# Changing a minibinder against a Mucilaginibacter agri TonB domain protein

The target was the TonB C-terminal domain-containing protein from Mucilaginibacter agri.

Target sequence: MKTILTILFIAIATTTHAQQIYSTGTVQGVNHTYIVKTRDFPSNNPLVSIANTQNKTSGQRMKSNRLDYVDPVLLGVKINNTALNNIFKEEIEPSVLQRLAANPQNYVGLIINFKQDGSVLDVTFSTQQTSTITPRIFEKIEDRIKSEITATFNQDKIPGIGAPAYTTFNFITKSYIIYFYKLKQVQ

Starting minibinder: MIELKAKVFFGAFLAGDKGNEKAEVTEDLVREFLNTMDDDEVIQELRKKYTIKEIVEIFKKLL

Every structure here, and every gain or loss in binding, was computed rather than measured.

## Trial 1: L14S+G16S

In the binder's first helix, L14 lay against target R39, while G16 grazed target S49, I111 and T124. Predicted binding after L14S+G16S was much weaker, and the starting design remained the template. The variant could not be placed reliably on the target. Serine may have been too small to replace leucine, or too large for the glycine's space.

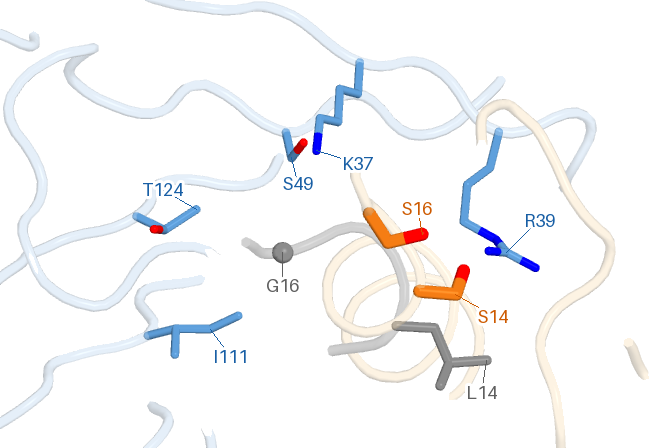
L14S+G16S laid onto the template's pose, with old side chains gray, new ones orange and target K37, R39, S49, I111 and T124 blue. Only one of the repeated predictions is pictured each time, with dashes for its possible hydrogen bonds; the text goes by what most predictions agree on, which may be fewer bonds.

## Trial 2: G11Q+D17Q+E41P

Binder G11, in helix 1, only brushed target R39, F41 and L47. Loop residue D17 hydrogen-bonded to target S58, and E41 in helix 3 just reached target K182. With G11Q+D17Q+E41P, the modelled binder appeared to bind more tightly, and it became the template.

Q11 now rested on target F41, Q17 lay against target I111, and P41 made no lasting contact. Covering an aromatic ring where glycine had offered no side chain could explain the gain, although the changes were not separated.

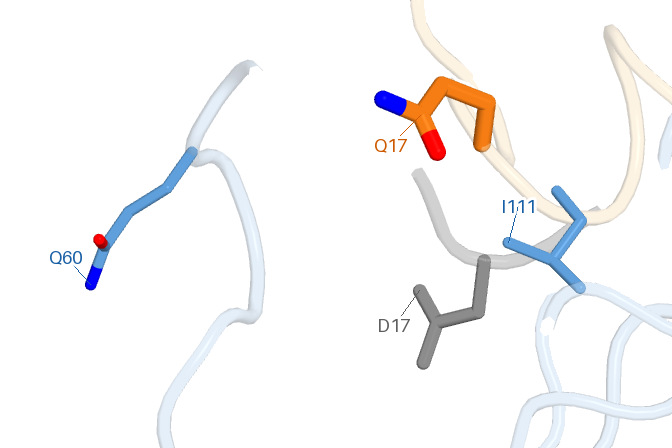
D17Q, with the old binder laid onto the new pose, beside target Q60 and I111.

## Trial 3: A12S+L29I

Binder A12, in helix 1, sat against target Y107 and made a backbone hydrogen bond with target S126. L29 in helix 2 had no consistent partner. A12S+L29I yielded a binder predicted to grip the target more firmly, and both changes were carried forward.

S12 kept the alanine's contacts and added a side-chain hydrogen bond to S126. I29 skimmed target R61, and binder L63 settled against target F41. A small hydroxyl finding a partner without displacing anything is the likelier explanation, but I29 may have contributed.

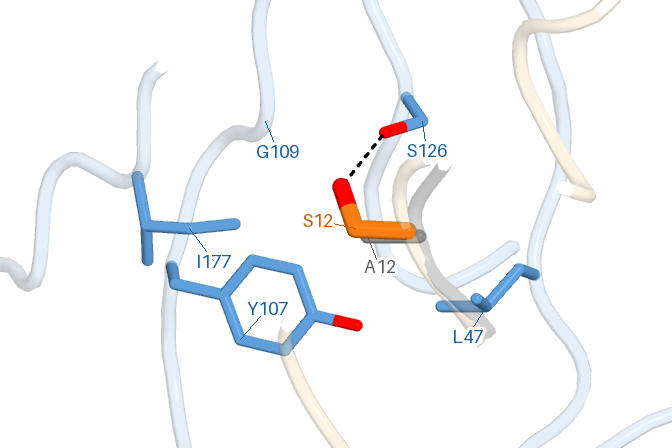
A12S among target L47, Y107, G109, S126 and I177.

## Trial 4: A15W+E21A+D39F

Binder A15, in helix 1, nestled against target F41 and L47, with backbone hydrogen bonds to target R39 and S49. Loop residues E21 and D39 formed salt bridges with target K37 and K174, respectively. With A15W+E21A+D39F, computed binding came out much weaker than for the template.

No dependable pose emerged. Tryptophan probably overfilled the alanine's space, and removing the acids that paired with the lysines could also have been costly.

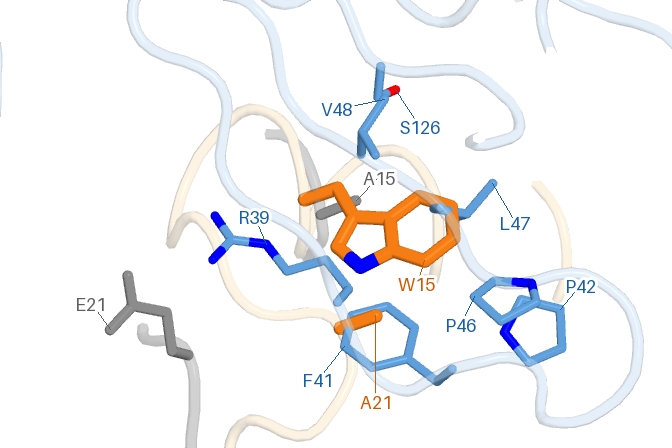
A15W+E21A laid onto the template's pose, near target R39, F41, P42 and L47.

## Trial 5: Q17D

In the current template, the binder's loop residue Q17 made a backbone hydrogen bond with target R39. Predicted binding after Q17D, which restored the starting residue, was much stronger, and this design became the template.

D17 formed a salt bridge with target R61. Nearby, binder K18 gained a hydrogen bond to target S49, and binder E21 a backbone hydrogen bond with target R39. Pairing the acid with arginine plausibly positioned the whole loop. This also suggests that trial 2 had improved despite D17Q.

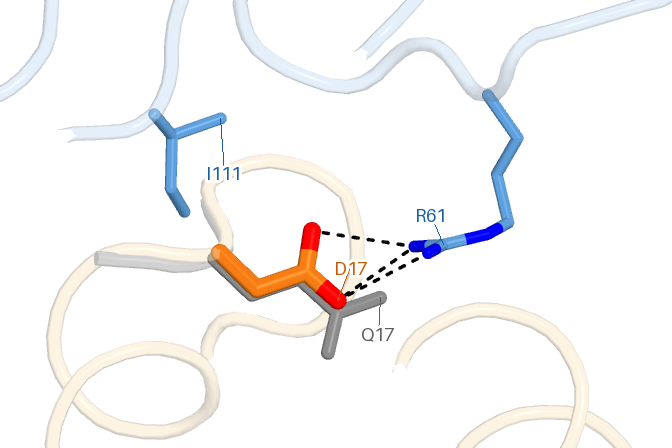
Q17D with target R61 and I111.

## Trial 6: N35W+L62F

Binder N35, in helix 2, lightly touched target Y69 and P72, while L62 in helix 4 had no stable contact. With N35W+L62F, the modelled binder appeared to bind less tightly.

W35 leaned on target M62 and P72, and F62 still found no partner. The contacts do not explain the loss, since the tryptophan actually added hydrophobic packing.

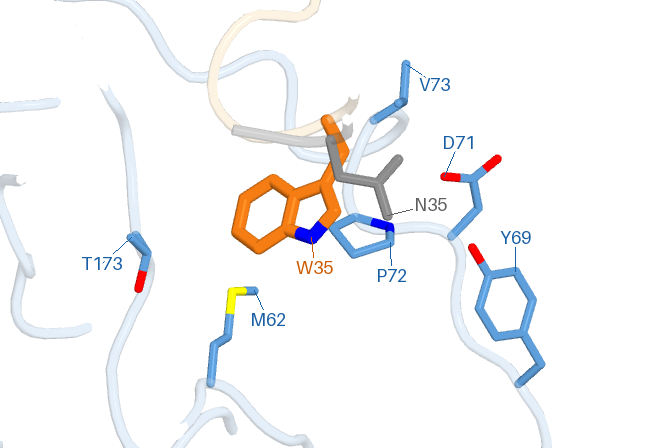
N35W near target M62, Y69, P72 and V73.

## Trial 7: Q11F+S12F+G16K

Along binder helix 1, Q11 covered target F41 and P42, S12 engaged target Y107 and S126, and G16 lay close to target S49, I111, T124 and S126. Q11F+S12F+G16K yielded a binder expected to grip far less firmly than the template.

The binder took up a different pose, in which none of the new side chains held a contact. This helix face probably lay too close to the target's strands to accept so much bulk at once.

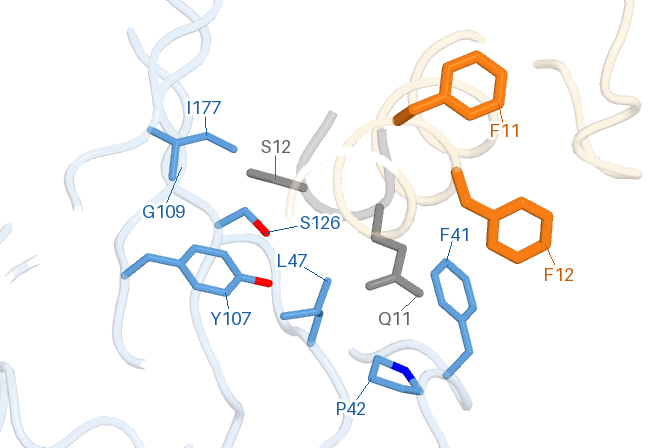
Q11F+S12F with target F41, P42, Y107 and S126.

## Trial 8: F13N

The ring of binder F13, in helix 1, rested against target I111. With F13N, predicted binding came out much weaker than for the template.

N13 hydrogen-bonded to target S175, but the packing against I111 was gone, as were the bonds from binder K18 and E21 to target S49 and R39. A new polar contact was apparently a poor exchange for a large nonpolar surface against isoleucine.

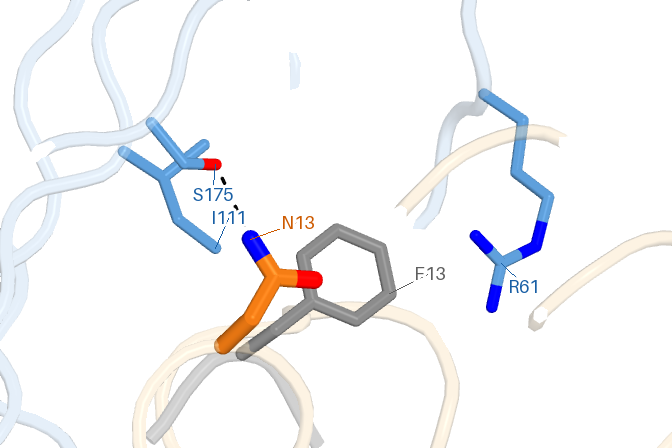
F13N with target R61, I111 and S175.

## Trial 9: L14M

Binder L14, the next residue along helix 1, now lay against target F41. Computed binding after L14M was weaker.

M14 still reached F41, and binder D28 and I29 gained contacts with target R61. However, binder S12 lost its packing with target Y107, F13 left target I111, and D17 lost its salt bridge. The branched leucine may have seated the helix better than the more flexible methionine.

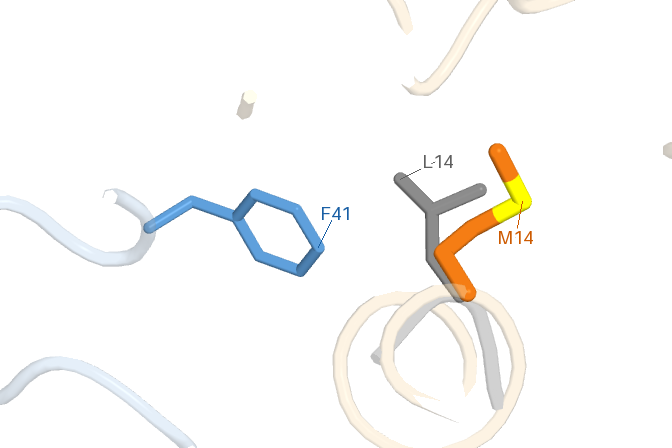
L14M beside target F41.

## Trial 10: F9M+Q11W+E32D

In binder helix 1, F9 lay across target I177 and Y179, and Q11 across target F41 and P42. E32 in helix 2 grazed target R61 and M62. With F9M+Q11W+E32D, the modelled binder appeared to bind much less tightly.

M9 kept I177 but lost Y179, W11 retained the glutamine's partners, and D32 formed a salt bridge with R61. The hydrogen bonds from binder K18 and E21 disappeared. Losing the aromatic pairing with Y179 or unsettling the loop may have outweighed the new bridge.

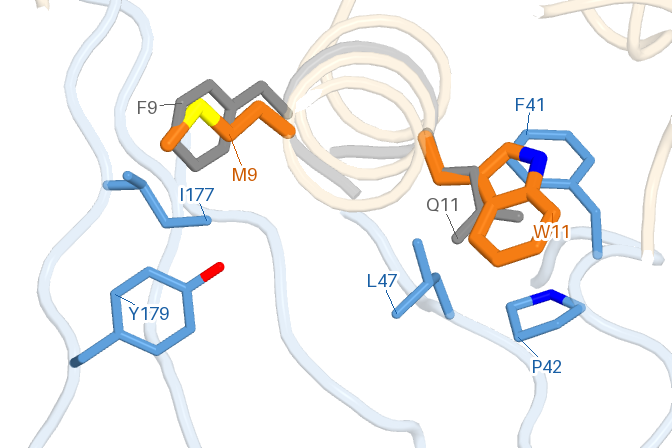
F9M+Q11W with target F41, P42, L47, I177 and Y179.

## Trial 11: D17Y

Binder D17 held the loop's salt bridge to target R61. D17Y yielded a binder predicted to grip less firmly than the template.

Y17 hydrogen-bonded to R61 and binder D28 took up a salt bridge with it, while binder K18 lost its bond to target S49. Both tyrosine and glutamine had now done worse than aspartate, which suggests that this position suited a short, negatively charged side chain.

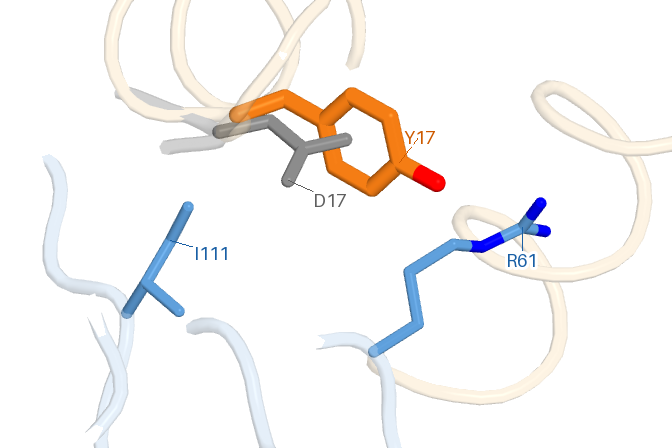
D17Y with target R61 and I111.

## Trial 12: E32Q

Binder E32, in helix 2, made only glancing contact with target R61 and M62. With E32Q, computed binding came out much weaker than for the template.

Q32 moved against target Y69 and the pose shifted. Binder Q11 traded target P42 for R39, and binder S12 lost its packing with target Y107 and its backbone bond with S126. Glutamine is about the size of glutamate, so the negative charge near R61 may have helped orient the binder even without a steady bridge.

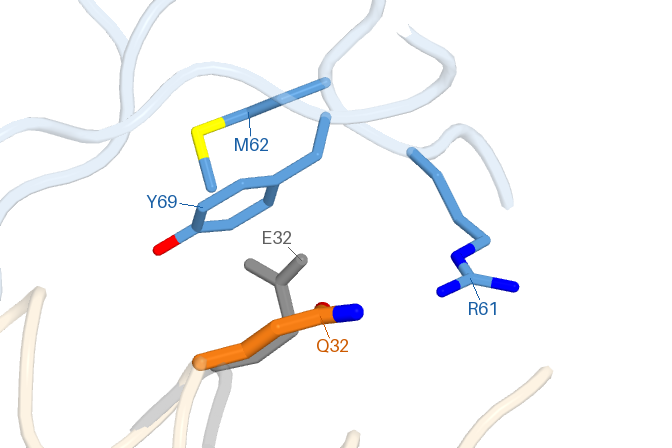
E32Q with target R61, M62 and Y69.

## Trial 13: F9M+E32I

Binder F9 contacted target I177 and Y179, and E32 sat at the fringe of target R61 and M62. Predicted binding after F9M+E32I was much weaker.

There was no trustworthy pose to inspect. The result fits a need for the charge at position 32, the ring at position 9, or both.

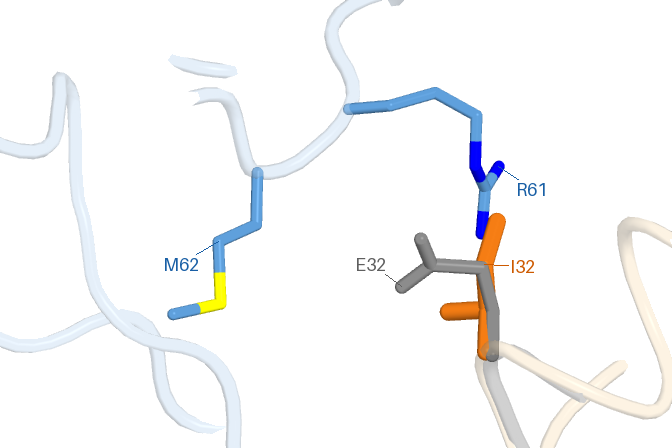
E32I laid onto the template's pose, beside target R61 and M62.

## Trial 14: N20Q

The binder's loop residue N20 only brushed target R39 and R61. With N20Q, the modelled binder appeared to bind less tightly.

Q20 held no lasting contact. Binder K18 let go of target S49 and S58, and binder E21 lost its backbone bond with target R39. Asparagine may have supported a loop shape that presented these neighbours to the target.

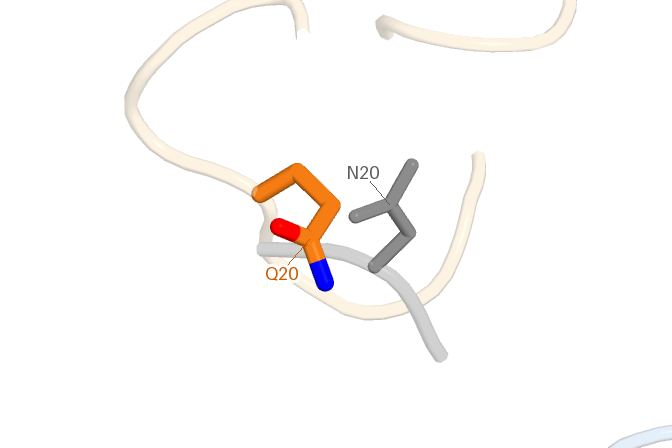
N20Q, with the old binder laid onto the new pose and no target residue near enough to draw.

## Trial 15: K18R+E21K

In the same binder loop, K18 hydrogen-bonded to target S49 and lay along S58, while E21 made its backbone bond with target R39. K18R+E21K yielded a binder expected to grip less firmly than the template.

R18 ended up near the like-charged target R61, and K21 had no steady partner. Binder D17 lost its salt bridge, and binder L63 left target F41. Making the loop more positive probably set it against this basic patch.

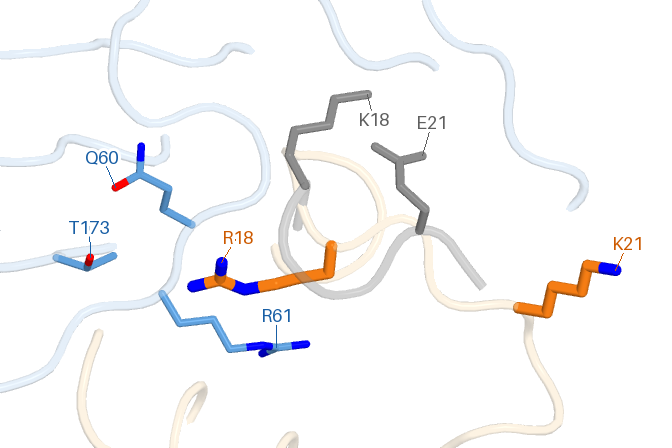
K18R+E21K, with the old binder laid onto the new pose, near target Q60, R61 and T173.

## Trial 16: N20Q+E21Y

Binder N20 skimmed target R39 and R61, and its loop neighbour E21 shared a backbone bond with R39. With N20Q+E21Y, predicted binding came out much weaker than for the template.

Q20 scarcely reached R61 and Y21 found no stable contact. Binder K18 lost target S49, and binder L63 lost target F41. The drop exceeded that for N20Q alone, suggesting that replacing the acid at position 21 carried its own cost.

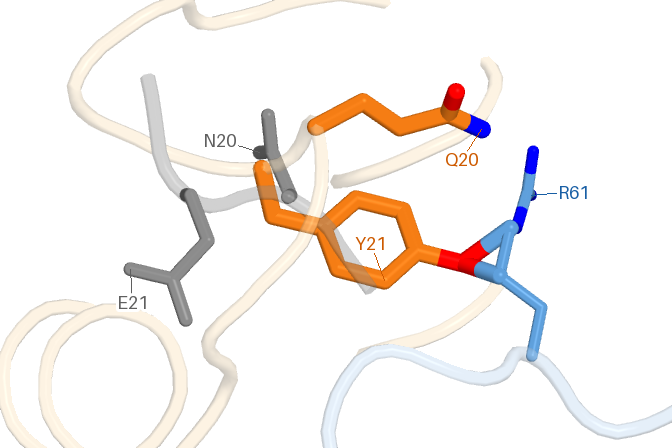
N20Q+E21Y, with the old binder laid onto the new pose, beside target R61.

## Trial 17: Q11Y+S12M+D17N

Binder Q11 rested on target F41 and P42, S12 engaged target Y107 and S126, and D17 paired with target R61. Computed binding after Q11Y+S12M+D17N was much weaker.

In a shifted pose, Y11 met target R39 and F41, and M12 spread over target L47, Y107, G109, S126 and I177 without the serine's hydrogen bonds. N17 made only faint contacts. Binder F9, F13 and L14 lost target Y179, I111 and F41, respectively. The larger side chains may have levered helix 1 out of place while the loop lacked its salt bridge.

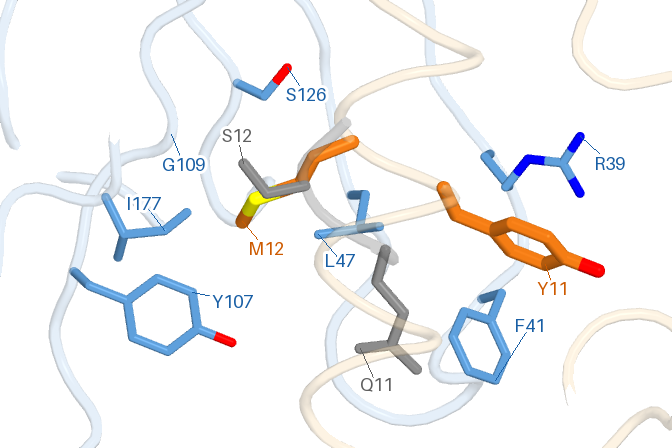
Q11Y+S12M with target R39, F41, L47, Y107, S126 and I177.

## Trial 18: A15N+K18L

Binder A15 was tucked against target F41 and L47, with a backbone bond to target R39, and K18 contacted target S49 and S58. With A15N+K18L, the modelled binder appeared to bind much less tightly.

N15 hydrogen-bonded to target S49 and the backbone of target K37, while L18 merely grazed target G59 and R61. The pose shifted, drawing binder Q11 off target P42 and binder S12 off target Y107. As with tryptophan, a larger residue at position 15 may not have fitted, though losing the lysine could also have mattered.

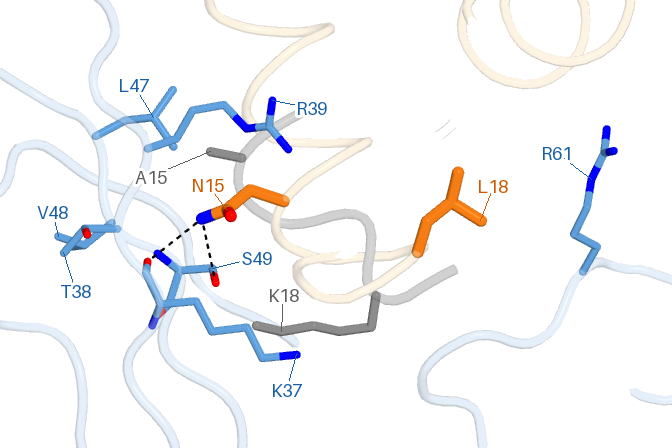
A15N+K18L with target K37, R39, L47, S49 and R61.

## The final design and what the target wants

The best design came from trial 5. It differed from the start by G11Q+A12S+L29I+E41P, had a confidently modelled interface, and was predicted to bind much more strongly.

Final sequence: MIELKAKVFFQSFLAGDKGNEKAEVTEDIVREFLNTMDDDPVIQELRKKYTIKEIVEIFKKLL

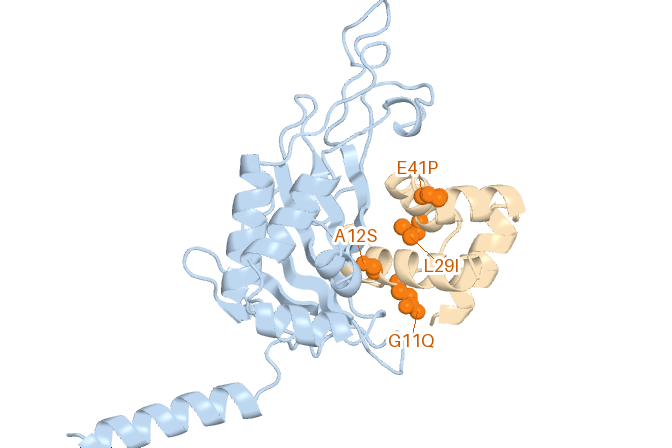
The final complex, with the target pale blue, the binder pale orange and side chains that differ from the start as orange spheres.

The predictions favored a closely seated helix 1, with large nonpolar side chains at binder F9 (against target I177 and Y179), F13 (target I111) and L14 (target F41), and with Q11 over target F41 and P42. Between them they favored small residues: S12, whose hydroxyl reached target S126, along with A15 and G16. Every variant with a larger residue at these small positions did much worse, though always alongside other changes.

Near the target's basic patch, the predictions favored acids, most clearly binder D17 and E32 by target R61. They also favored keeping binder K18, N20 and E21 in the loop that met target S49 and R39. Binder T36 and M37 against target S175, and D38 and D39 paired with target K174, completed the interface, but none was changed on its own.

By these predictions, a designer should avoid crowding helix 1, making its hydrophobic anchors polar, and removing negative or adding positive charge near target R61. A new local contact did not pay when it came with a shifted pose.